Designing a minibinder against a Fido domain-containing protein

The target is a Fido domain-containing protein from Clostridium muellerianum, or possibly one domain of it.

Target sequence: MKGKVYCEVLKEYKVPSSNDEKAIYLVRYGYVDWYRDGNKRLAVYILMQYNSRIKYINPAHLLVEKDKNGRSDFSRVMKMIGLLMREFKLSDRTK

Starting binder, 90 residues: DFEYLSKDSRFYVFIWSLKADRFFILFEDRKTGKNISNYFKSTKNKDGSRSAKIKFELDGEPFTLSFTLSKDKKGKITDGDDKHIYKKLN

Co-folded model of the target and the binder:
């Protein structure tokens, strides 16, 4: 029996989508097992949650168009990725 | 946008004003890695400012975080009994 692709979540930030109040970006750092063979690798990835349910096959569309405040879903998600980079030292210079 | 760090560098706060009736608030306790990130409803005060409160448990104790945005677009962040001093990061 094969395991989960997204098998171990170490950190998660939620970002509401500007397009749908019920849609949330889940910005995660954790282990993934792409081939479900037990070879887990650390990754940063983004999933979509709709109505409190994760829709794993729906791509996360990080809208780049700016809202009335000059901000985009892309920039909001990138801010959270920046927080992950700081906490887990993911910059190429900090290893 | 409103970005704060407590003077002891423990608490990180980021606030985006995306809607007229609510604030998007991120609170992170950098000591534990615990965070809260969501919209929180704002209430209009008599002086025309808008405020939102977040109540949650921190270290087994009640913790309240408050954000107020004045009419002239100045933000102020406080916690419960003003136990922590927050400095604006821009």
């Amino acid at each position: 029996m094969k395991g989960k692709v997204y098998c171990e979540v170490l950190k998660e930030y939620k970002v509401p989508s500007s397009n749908d109040e019920k849609a949330i970006y889940l910005v995660r750092y954790g282990y993934v097992d792409w081939y479900r063979d037990g070879n887990k690798r650390l990754a940063v990835y983004i999933l979509m949650q709709y109505n409190s349910r994760i829709k794993y096959i729906n791509p996360a569309h990080l809208l780049v168009e700016k809202d009335k405040n000059g901000r985009s879903d892309f920039s909001r998600v990138m801010k959270m990725i920046g927080l992950l980079m700081r906490e887990f030292k993911l910059s190429d210079r900090t290893k | 946008d409103f970005e704060y760090l407590s003077k002891d560098s423990r608490f990180y706060v980021f606030i985006w004003s995306l809607k007229a009736d609510r604030f998007f608030i991120l609170f992170e306790d950098r000591k534990t890695g615990k965070n809260i990130s969501n919209y929180f409803k704002s209430t209009k005060n008599k002086d025309g400012s808008r405020s939102a409160k977040i109540k949650f448990e921190l270290d087994g104790e009640p913790f309240t975080l408050s954000f107020t945005l004045s009419k002239d677009k100045k933000g102020k962040i406080t916690d419960g009994d003003d136990k922590h001093i927050y400095k604006k990061l821009n």

The site on the target spans a strand bearing Lys11, Tyr13 and Pro16, loops with Glu21, Asn69 and Arg71, and a helical face presenting Arg76, Lys79, Met80 and Leu83. All structures and outcomes here are computed, with none measured in an assay. Each variant makes its substitutions in the current lead, the best binder up to that point.

1. Would you expect serine 17 to methionine, with serine 66 to aspartate, to help the starting binder engage the target? Yes, the predicted gain is large, and this variant becomes the current lead. Position 17 keeps its backbone hydrogen bond to target Asn69, position 66 makes no lasting contact in either form, and binder Leu18 leaves target Arg76. These contacts do not explain the gain, and neither substitution can be credited alone.

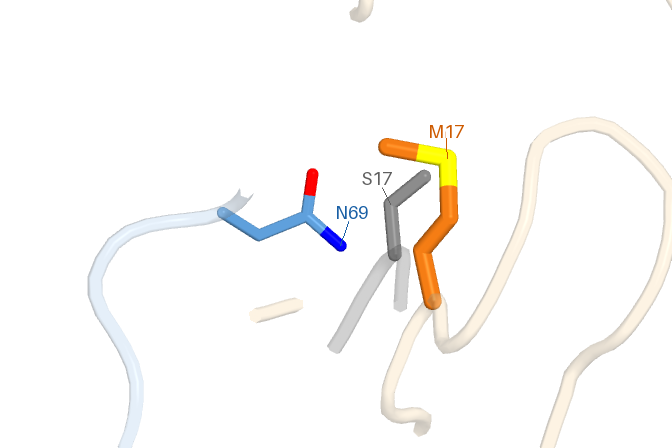
Serine 17 to methionine beside target Asn69, with the old side chain gray, the new one orange and target residues blue. Here and below, any dashes link polar atoms that lie close in one sampled model; the text counts only contacts that most of the models share.

2. How does leucine 26 to alanine, with asparagine 35 to leucine, affect predicted binding strength? It falls sharply, and the variant is dropped. Binder Leu26 rested against target Tyr13 and Met80, while binder Asn35 touched that tyrosine and hydrogen-bonded to the backbone of target Glu12. The variant cannot be placed reliably, perhaps because alanine covers less nonpolar surface and leucine's side chain cannot hydrogen-bond.

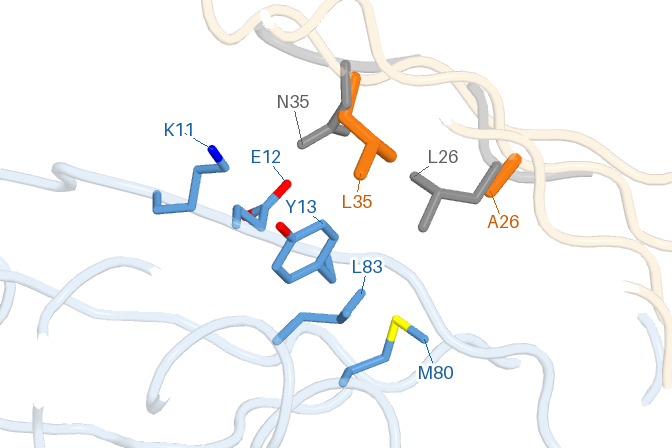
Leucine 26 to alanine and asparagine 35 to leucine, overlaid on the earlier pose near target Glu12, Tyr13 and Met80.

3. Is leucine 18 to isoleucine, with glutamate 28 to phenylalanine, predicted to be affinity-enhancing, affinity-reducing or affinity-neutral? Strongly affinity-reducing in the model, so the lead stands. Binder Leu18 lay against target Pro16, and binder Glu28 formed a salt bridge with target Lys11 and a hydrogen bond with target Tyr13. Phenylalanine can form neither bond, which may be why no dependable binding arrangement emerges.

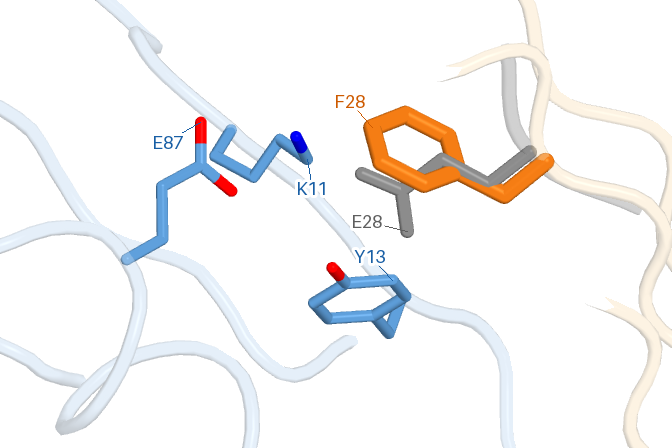
Glutamate 28 to phenylalanine, overlaid on the earlier pose near target Lys11, Tyr13 and Glu87.

4. Relative to the current lead, would isoleucine 25 to valine be expected to raise or lower binding? Neither; predicted binding is about the same, and the lead stays. Neither residue keeps contact with the target, so losing a carbon here plausibly matters little.

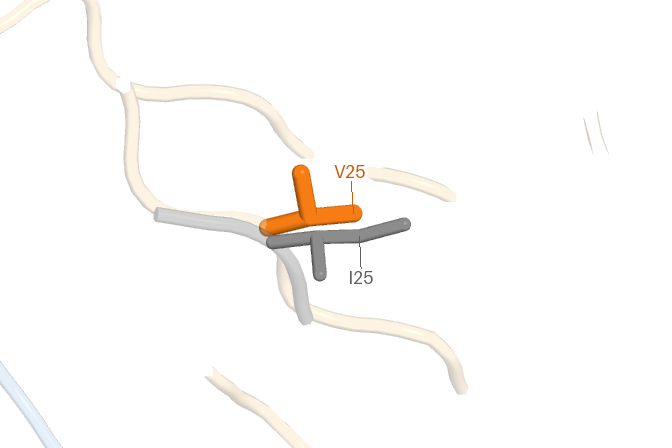
Isoleucine 25 to valine, with no target residue near enough to draw.

5. Would you expect phenylalanine 14 to tyrosine, with glutamate 28 to serine, to help engagement? No, the pair is predicted to hinder it and is not kept. Either ring at 14 lies against target Lys79, but binder Ser28 gives up the links to target Lys11 and Tyr13. Serine is probably too short to reach, and it lacks the charge. A new salt bridge from binder Asp1 to target Arg76 apparently does not compensate.

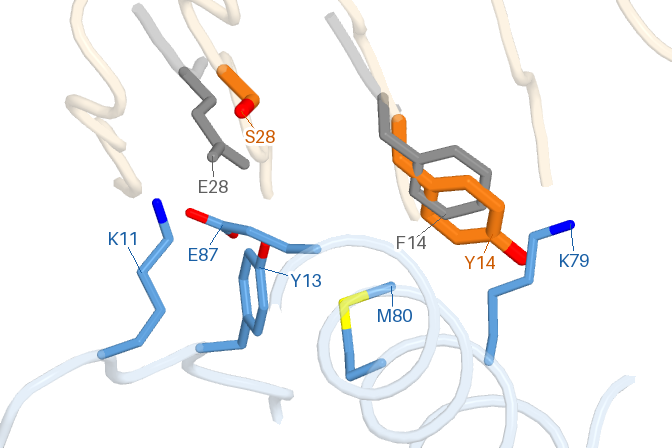
Phenylalanine 14 to tyrosine and glutamate 28 to serine, with target Lys11, Tyr13 and Lys79.

6. What does phenylalanine 14 to tyrosine, with leucine 18 to arginine, do to modelled binding strength? It is essentially unaffected, and the lead remains. Binder Tyr14 adds contact with target Met80, and binder Arg18 hydrogen-bonds to the backbone of target Pro16 and Ser17. Meanwhile, binder Trp16 loses target Met80, and binder Asp1 trades target Arg71 for Arg76. Gains and losses may cancel.

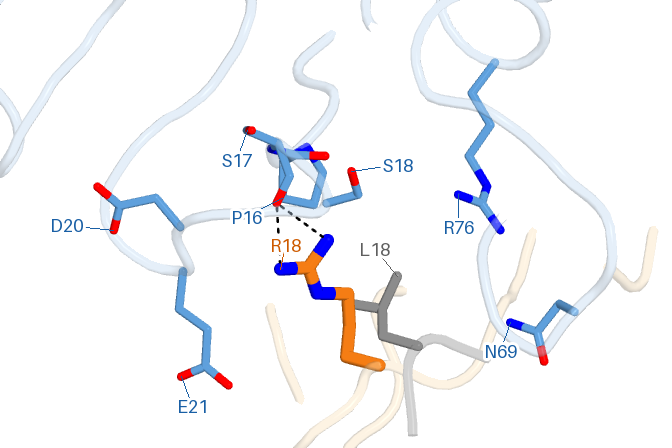
Leucine 18 to arginine near target Pro16, Ser17 and Glu21.

7. How would you categorise the predicted effect on affinity of leucine 18 to phenylalanine with phenylalanine 24 to methionine? Strongly affinity-reducing in the model, and the pair is discarded. Position 18 still touches target Pro16. Binder Phe24 covered target Lys14, Pro16 and Ile24, whereas methionine reaches only the proline, suggesting that a broad ring suits this surface better than a flexible chain.

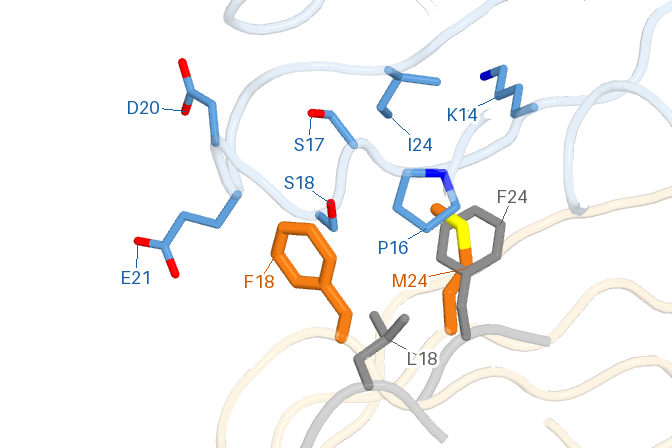
Leucine 18 to phenylalanine and phenylalanine 24 to methionine, with target Lys14, Pro16 and Ile24.

8. Would tryptophan 16 to tyrosine be expected to raise or lower binding relative to the current lead? Raise it, the model predicts, and this variant takes the lead. Tryptophan touched target Val15, Pro16, Arg76 and Met80. Tyrosine stays against the arginine and hydrogen-bonds to the proline's backbone, so a well-placed hydroxyl seems worth more than the larger ring. Binder Asp1 also shifts its salt bridge from target Arg71 to Arg76.

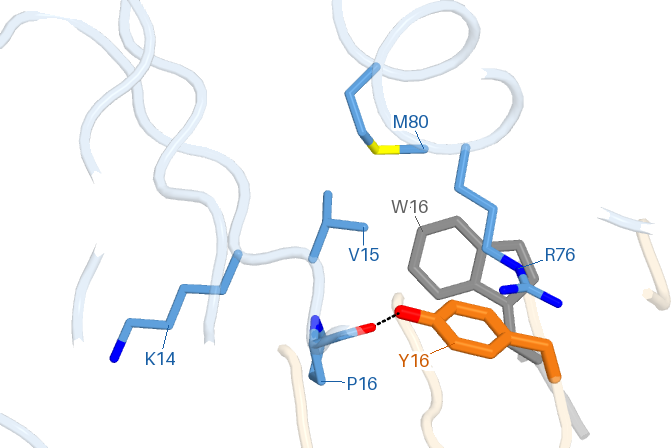
Tryptophan 16 to tyrosine among target Val15, Pro16, Arg76 and Met80.

9. Would you expect arginine 30 to tyrosine to help this binder engage the target? No, it is predicted to hinder engagement, so arginine stays. Binder Arg30 sits in a loop near the similarly charged target Arg86, while tyrosine only grazes target Leu83 and Arg86. Removing a repulsion might seem useful, and the contacts do not explain the loss.

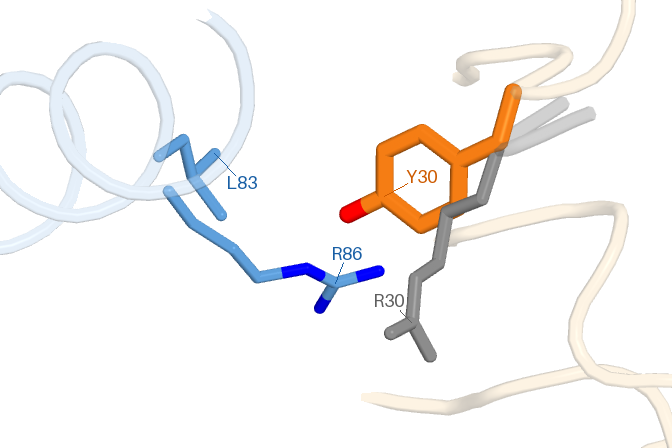
Arginine 30 to tyrosine beside target Leu83 and Arg86.

10. What is the impact of glutamate 3 to aspartate, with isoleucine 25 to valine, on computed binding strength? It increases, and both substitutions enter the lead. Binder Asp3 keeps the salt bridge to target Lys79 without glutamate's packing, and position 25 remains off the interface. Since valine alone was neutral in variant 4, the shorter acid is the likelier cause, perhaps because it has less flexibility to lose on pairing.

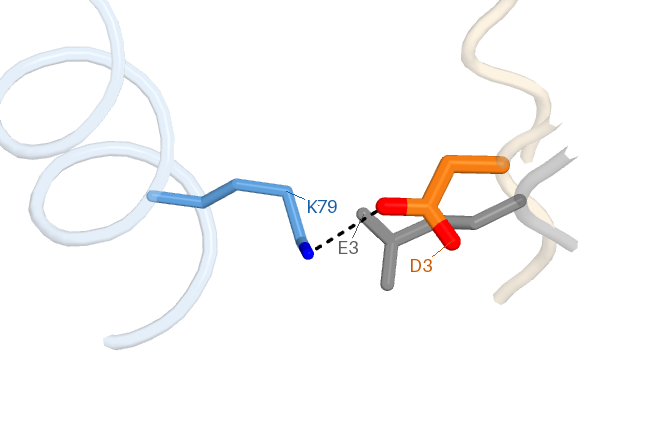
Glutamate 3 to aspartate beside target Lys79.

11. Is lysine 19 to methionine predicted to enhance affinity, reduce it or leave it alone? Modelled affinity drops steeply, and lysine is retained. Binder Lys19 made a backbone hydrogen bond to target Glu21, which methionine merely rests against. The binder shifts, and its Asp1 and Asp3 lose their salt bridges to target Arg76 and Lys79. A positive charge near the glutamate may help hold the whole binder in position.

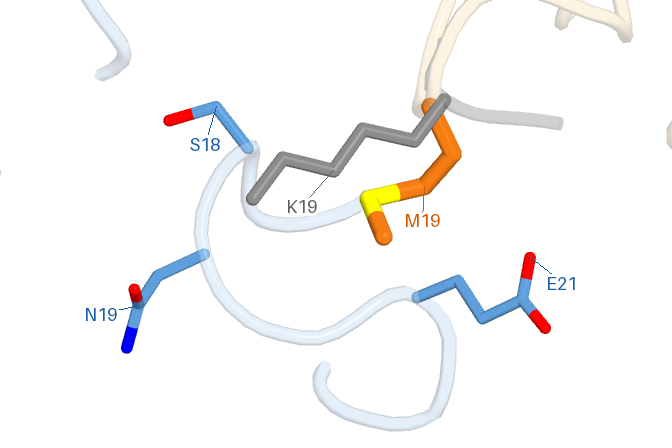
Lysine 19 to methionine near target Ser18, Asn19 and Glu21.

12. Against the current lead, would arginine 22 to lysine, with aspartate 82 to glycine, be expected to raise or lower binding? Neither; the prediction hardly moves, and the lead is unchanged. Binder Lys22 forms a salt bridge with target Glu21, which arginine only brushed, while loop position 82 has no steady partner either way. An added salt bridge evidently need not bring a predicted gain.

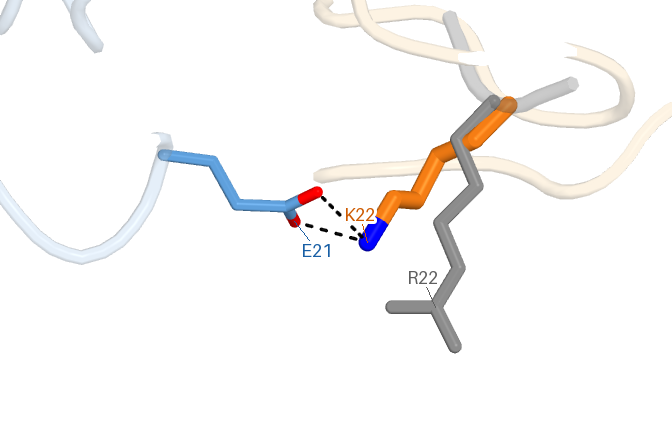
Arginine 22 to lysine beside target Glu21.

13. Would you expect aspartate 1 to valine, with aspartate 3 to asparagine, to help engagement? No, the predicted setback is large, and both aspartates stay. They formed salt bridges with target Arg76 and Lys79, and without them the binder's placement is uncertain. Both replacements are neutral, which suggests that this basic helical face favors negative charge.

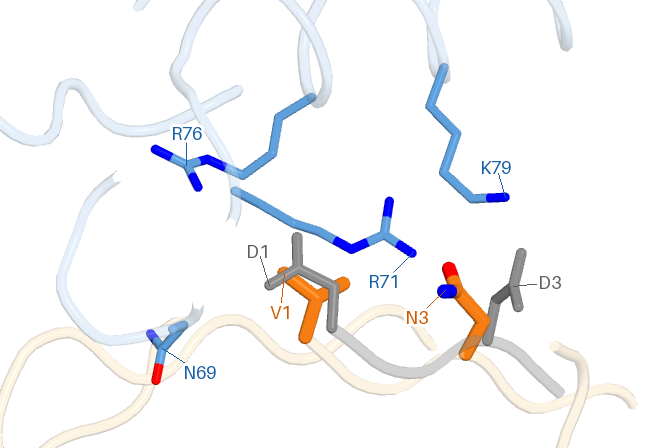
Aspartate 1 to valine and aspartate 3 to asparagine, with target Arg71, Arg76 and Lys79.

14. How does leucine 18 to isoleucine, with serine 37 to alanine, affect predicted binding strength? It decreases greatly, and the lead holds. Binder Leu18 now lies against target Ser18 and Glu21, but isoleucine meets target Pro16 instead. Alanine loses serine's faint contact with target Lys14. Branching nearer the backbone or losing the hydroxyl could matter, though such modest changes do not clearly explain so large a fall.

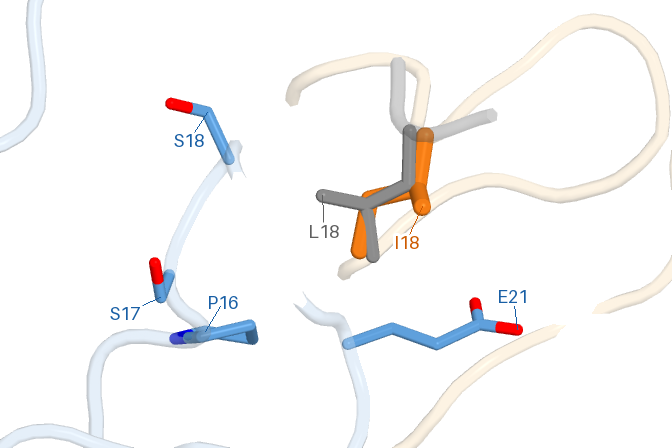
Leucine 18 to isoleucine near target Pro16, Ser18 and Glu21.

15. Is phenylalanine 14 to aspartate, with methionine 17 to serine, affinity-enhancing, affinity-reducing or neutral in the model? It is predicted to reduce affinity and is set aside. Binder Asp14 forms a salt bridge with target Lys79 but forfeits the ring's packing against that lysine and target Met80. Binder Ser17 scarcely reaches target Asn69, and binder Tyr16 loses its hydrogen bond. The new charge pair seems insufficient to offset these losses.

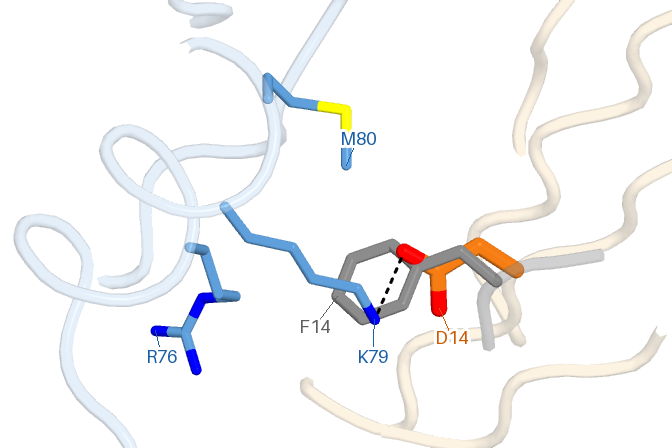
Phenylalanine 14 to aspartate beside target Arg76, Lys79 and Met80.

16. Would aspartate 1 to glutamate, with leucine 26 to tyrosine, be expected to raise or lower binding? Lower it greatly, by prediction, so neither is adopted. Binder Asp1 engaged target Arg71 and Arg76, and binder Leu26 sat against target Tyr13 and Met80. The variant has no trustworthy placement. Tyrosine may crowd the leucine's site, although the longer acid could also contribute.

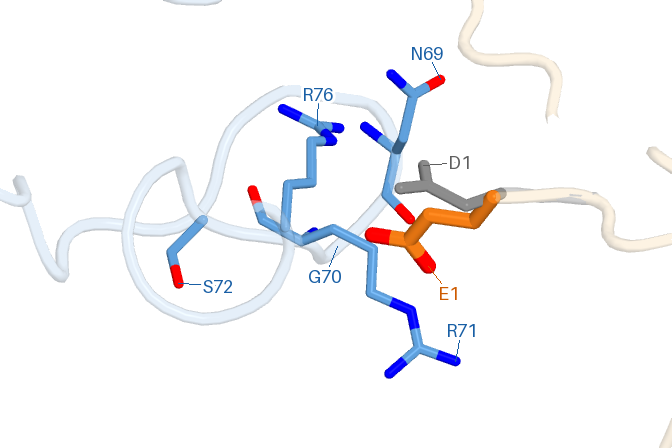
Aspartate 1 to glutamate, overlaid on the earlier pose near target Asn69, Arg71 and Arg76.

17. Would you expect aspartate 1 to glutamine, with aspartate 3 to methionine, to help the binder engage? No, modelled engagement is far poorer, and the lead stays. Binder Gln1 only skims target Arg71 and Arg76, while binder Met3 touches target Lys79 without a salt bridge. Binder Tyr16 and Met17 also lose their hydrogen bonds. As in variant 13, lost negative charge is a plausible cause.

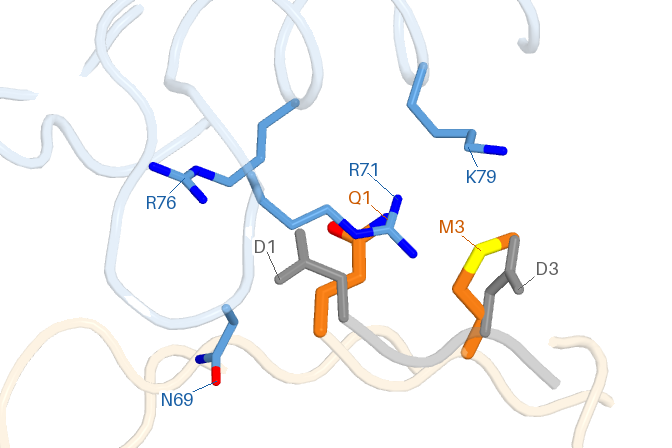
Aspartate 1 to glutamine and aspartate 3 to methionine, with target Arg71, Arg76 and Lys79.

18. In the current lead, what does leucine 18 to phenylalanine, with phenylalanine 24 to methionine, do to predicted binding strength? It decreases sharply, as in variant 7, and the pair is dropped. Both positions keep their partners, but binder Leu26 loses target Met80 and binder Tyr39 loses its hydrogen bond to the backbone of target Glu21. The altered shapes may disturb the fit of neighbouring residues.

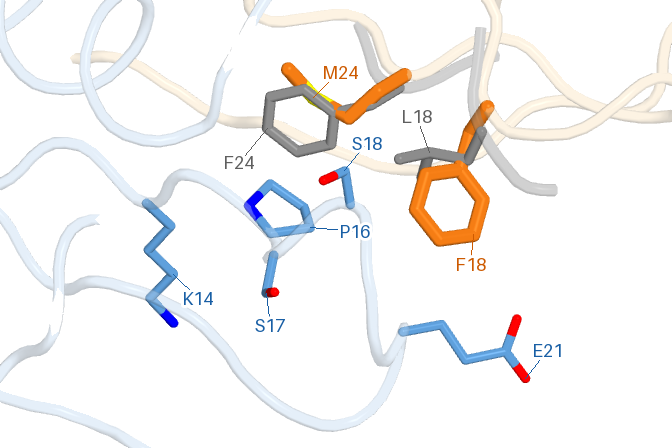
Leucine 18 to phenylalanine and phenylalanine 24 to methionine, with target Pro16, Ser18 and Glu21.

The best design is variant 10, predicted to bind far better than the start and with a confidently modelled interface. It carries glutamate 3 to aspartate, tryptophan 16 to tyrosine, serine 17 to methionine, isoleucine 25 to valine and serine 66 to aspartate.

Final binder: DFDYLSKDSRFYVFIYMLKADRFFVLFEDRKTGKNISNYFKSTKNKDGSRSAKIKFELDGEPFTLDFTLSKDKKGKITDGDDKHIYKKLN

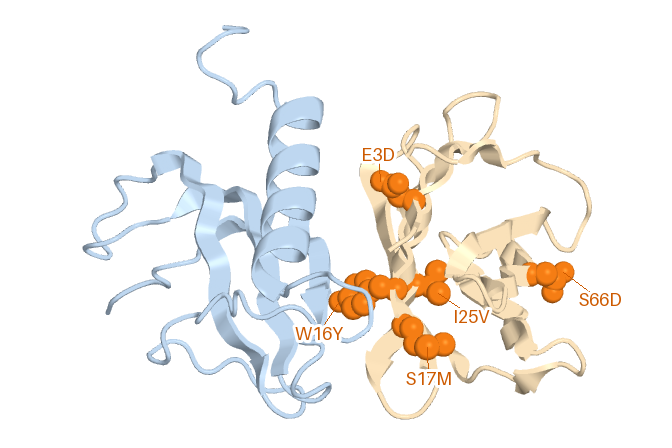
The final complex, with the target pale blue, the binder pale orange and side chains that differ from the start as orange spheres.

The predictions favor a binder that meets target Arg76 and Lys79 with short acids at positions 1 and 3, and reaches the backbone of target Pro16 with tyrosine at 16. They favor a nonpolar middle, with binder Phe14 against target Lys79 and Met80, binder Phe24 on target Pro16, and binder Leu26 against target Tyr13 and Met80. Around it, they favor binder Glu28 for target Lys11 and Tyr13, binder Leu18 and Lys19 beside target Glu21, and keeping binder Met17, Arg30 and Asn35.

They disfavor neutralising the acids at 1, 3 and 28 or the lysine at 19, resizing the leucine at 26, placing isoleucine or phenylalanine at 18, and giving up the rings at 14 and 24. The preferences at binder positions 16, 19 and 30 rest on single substitutions; the others are inferred from pairs and are less certain.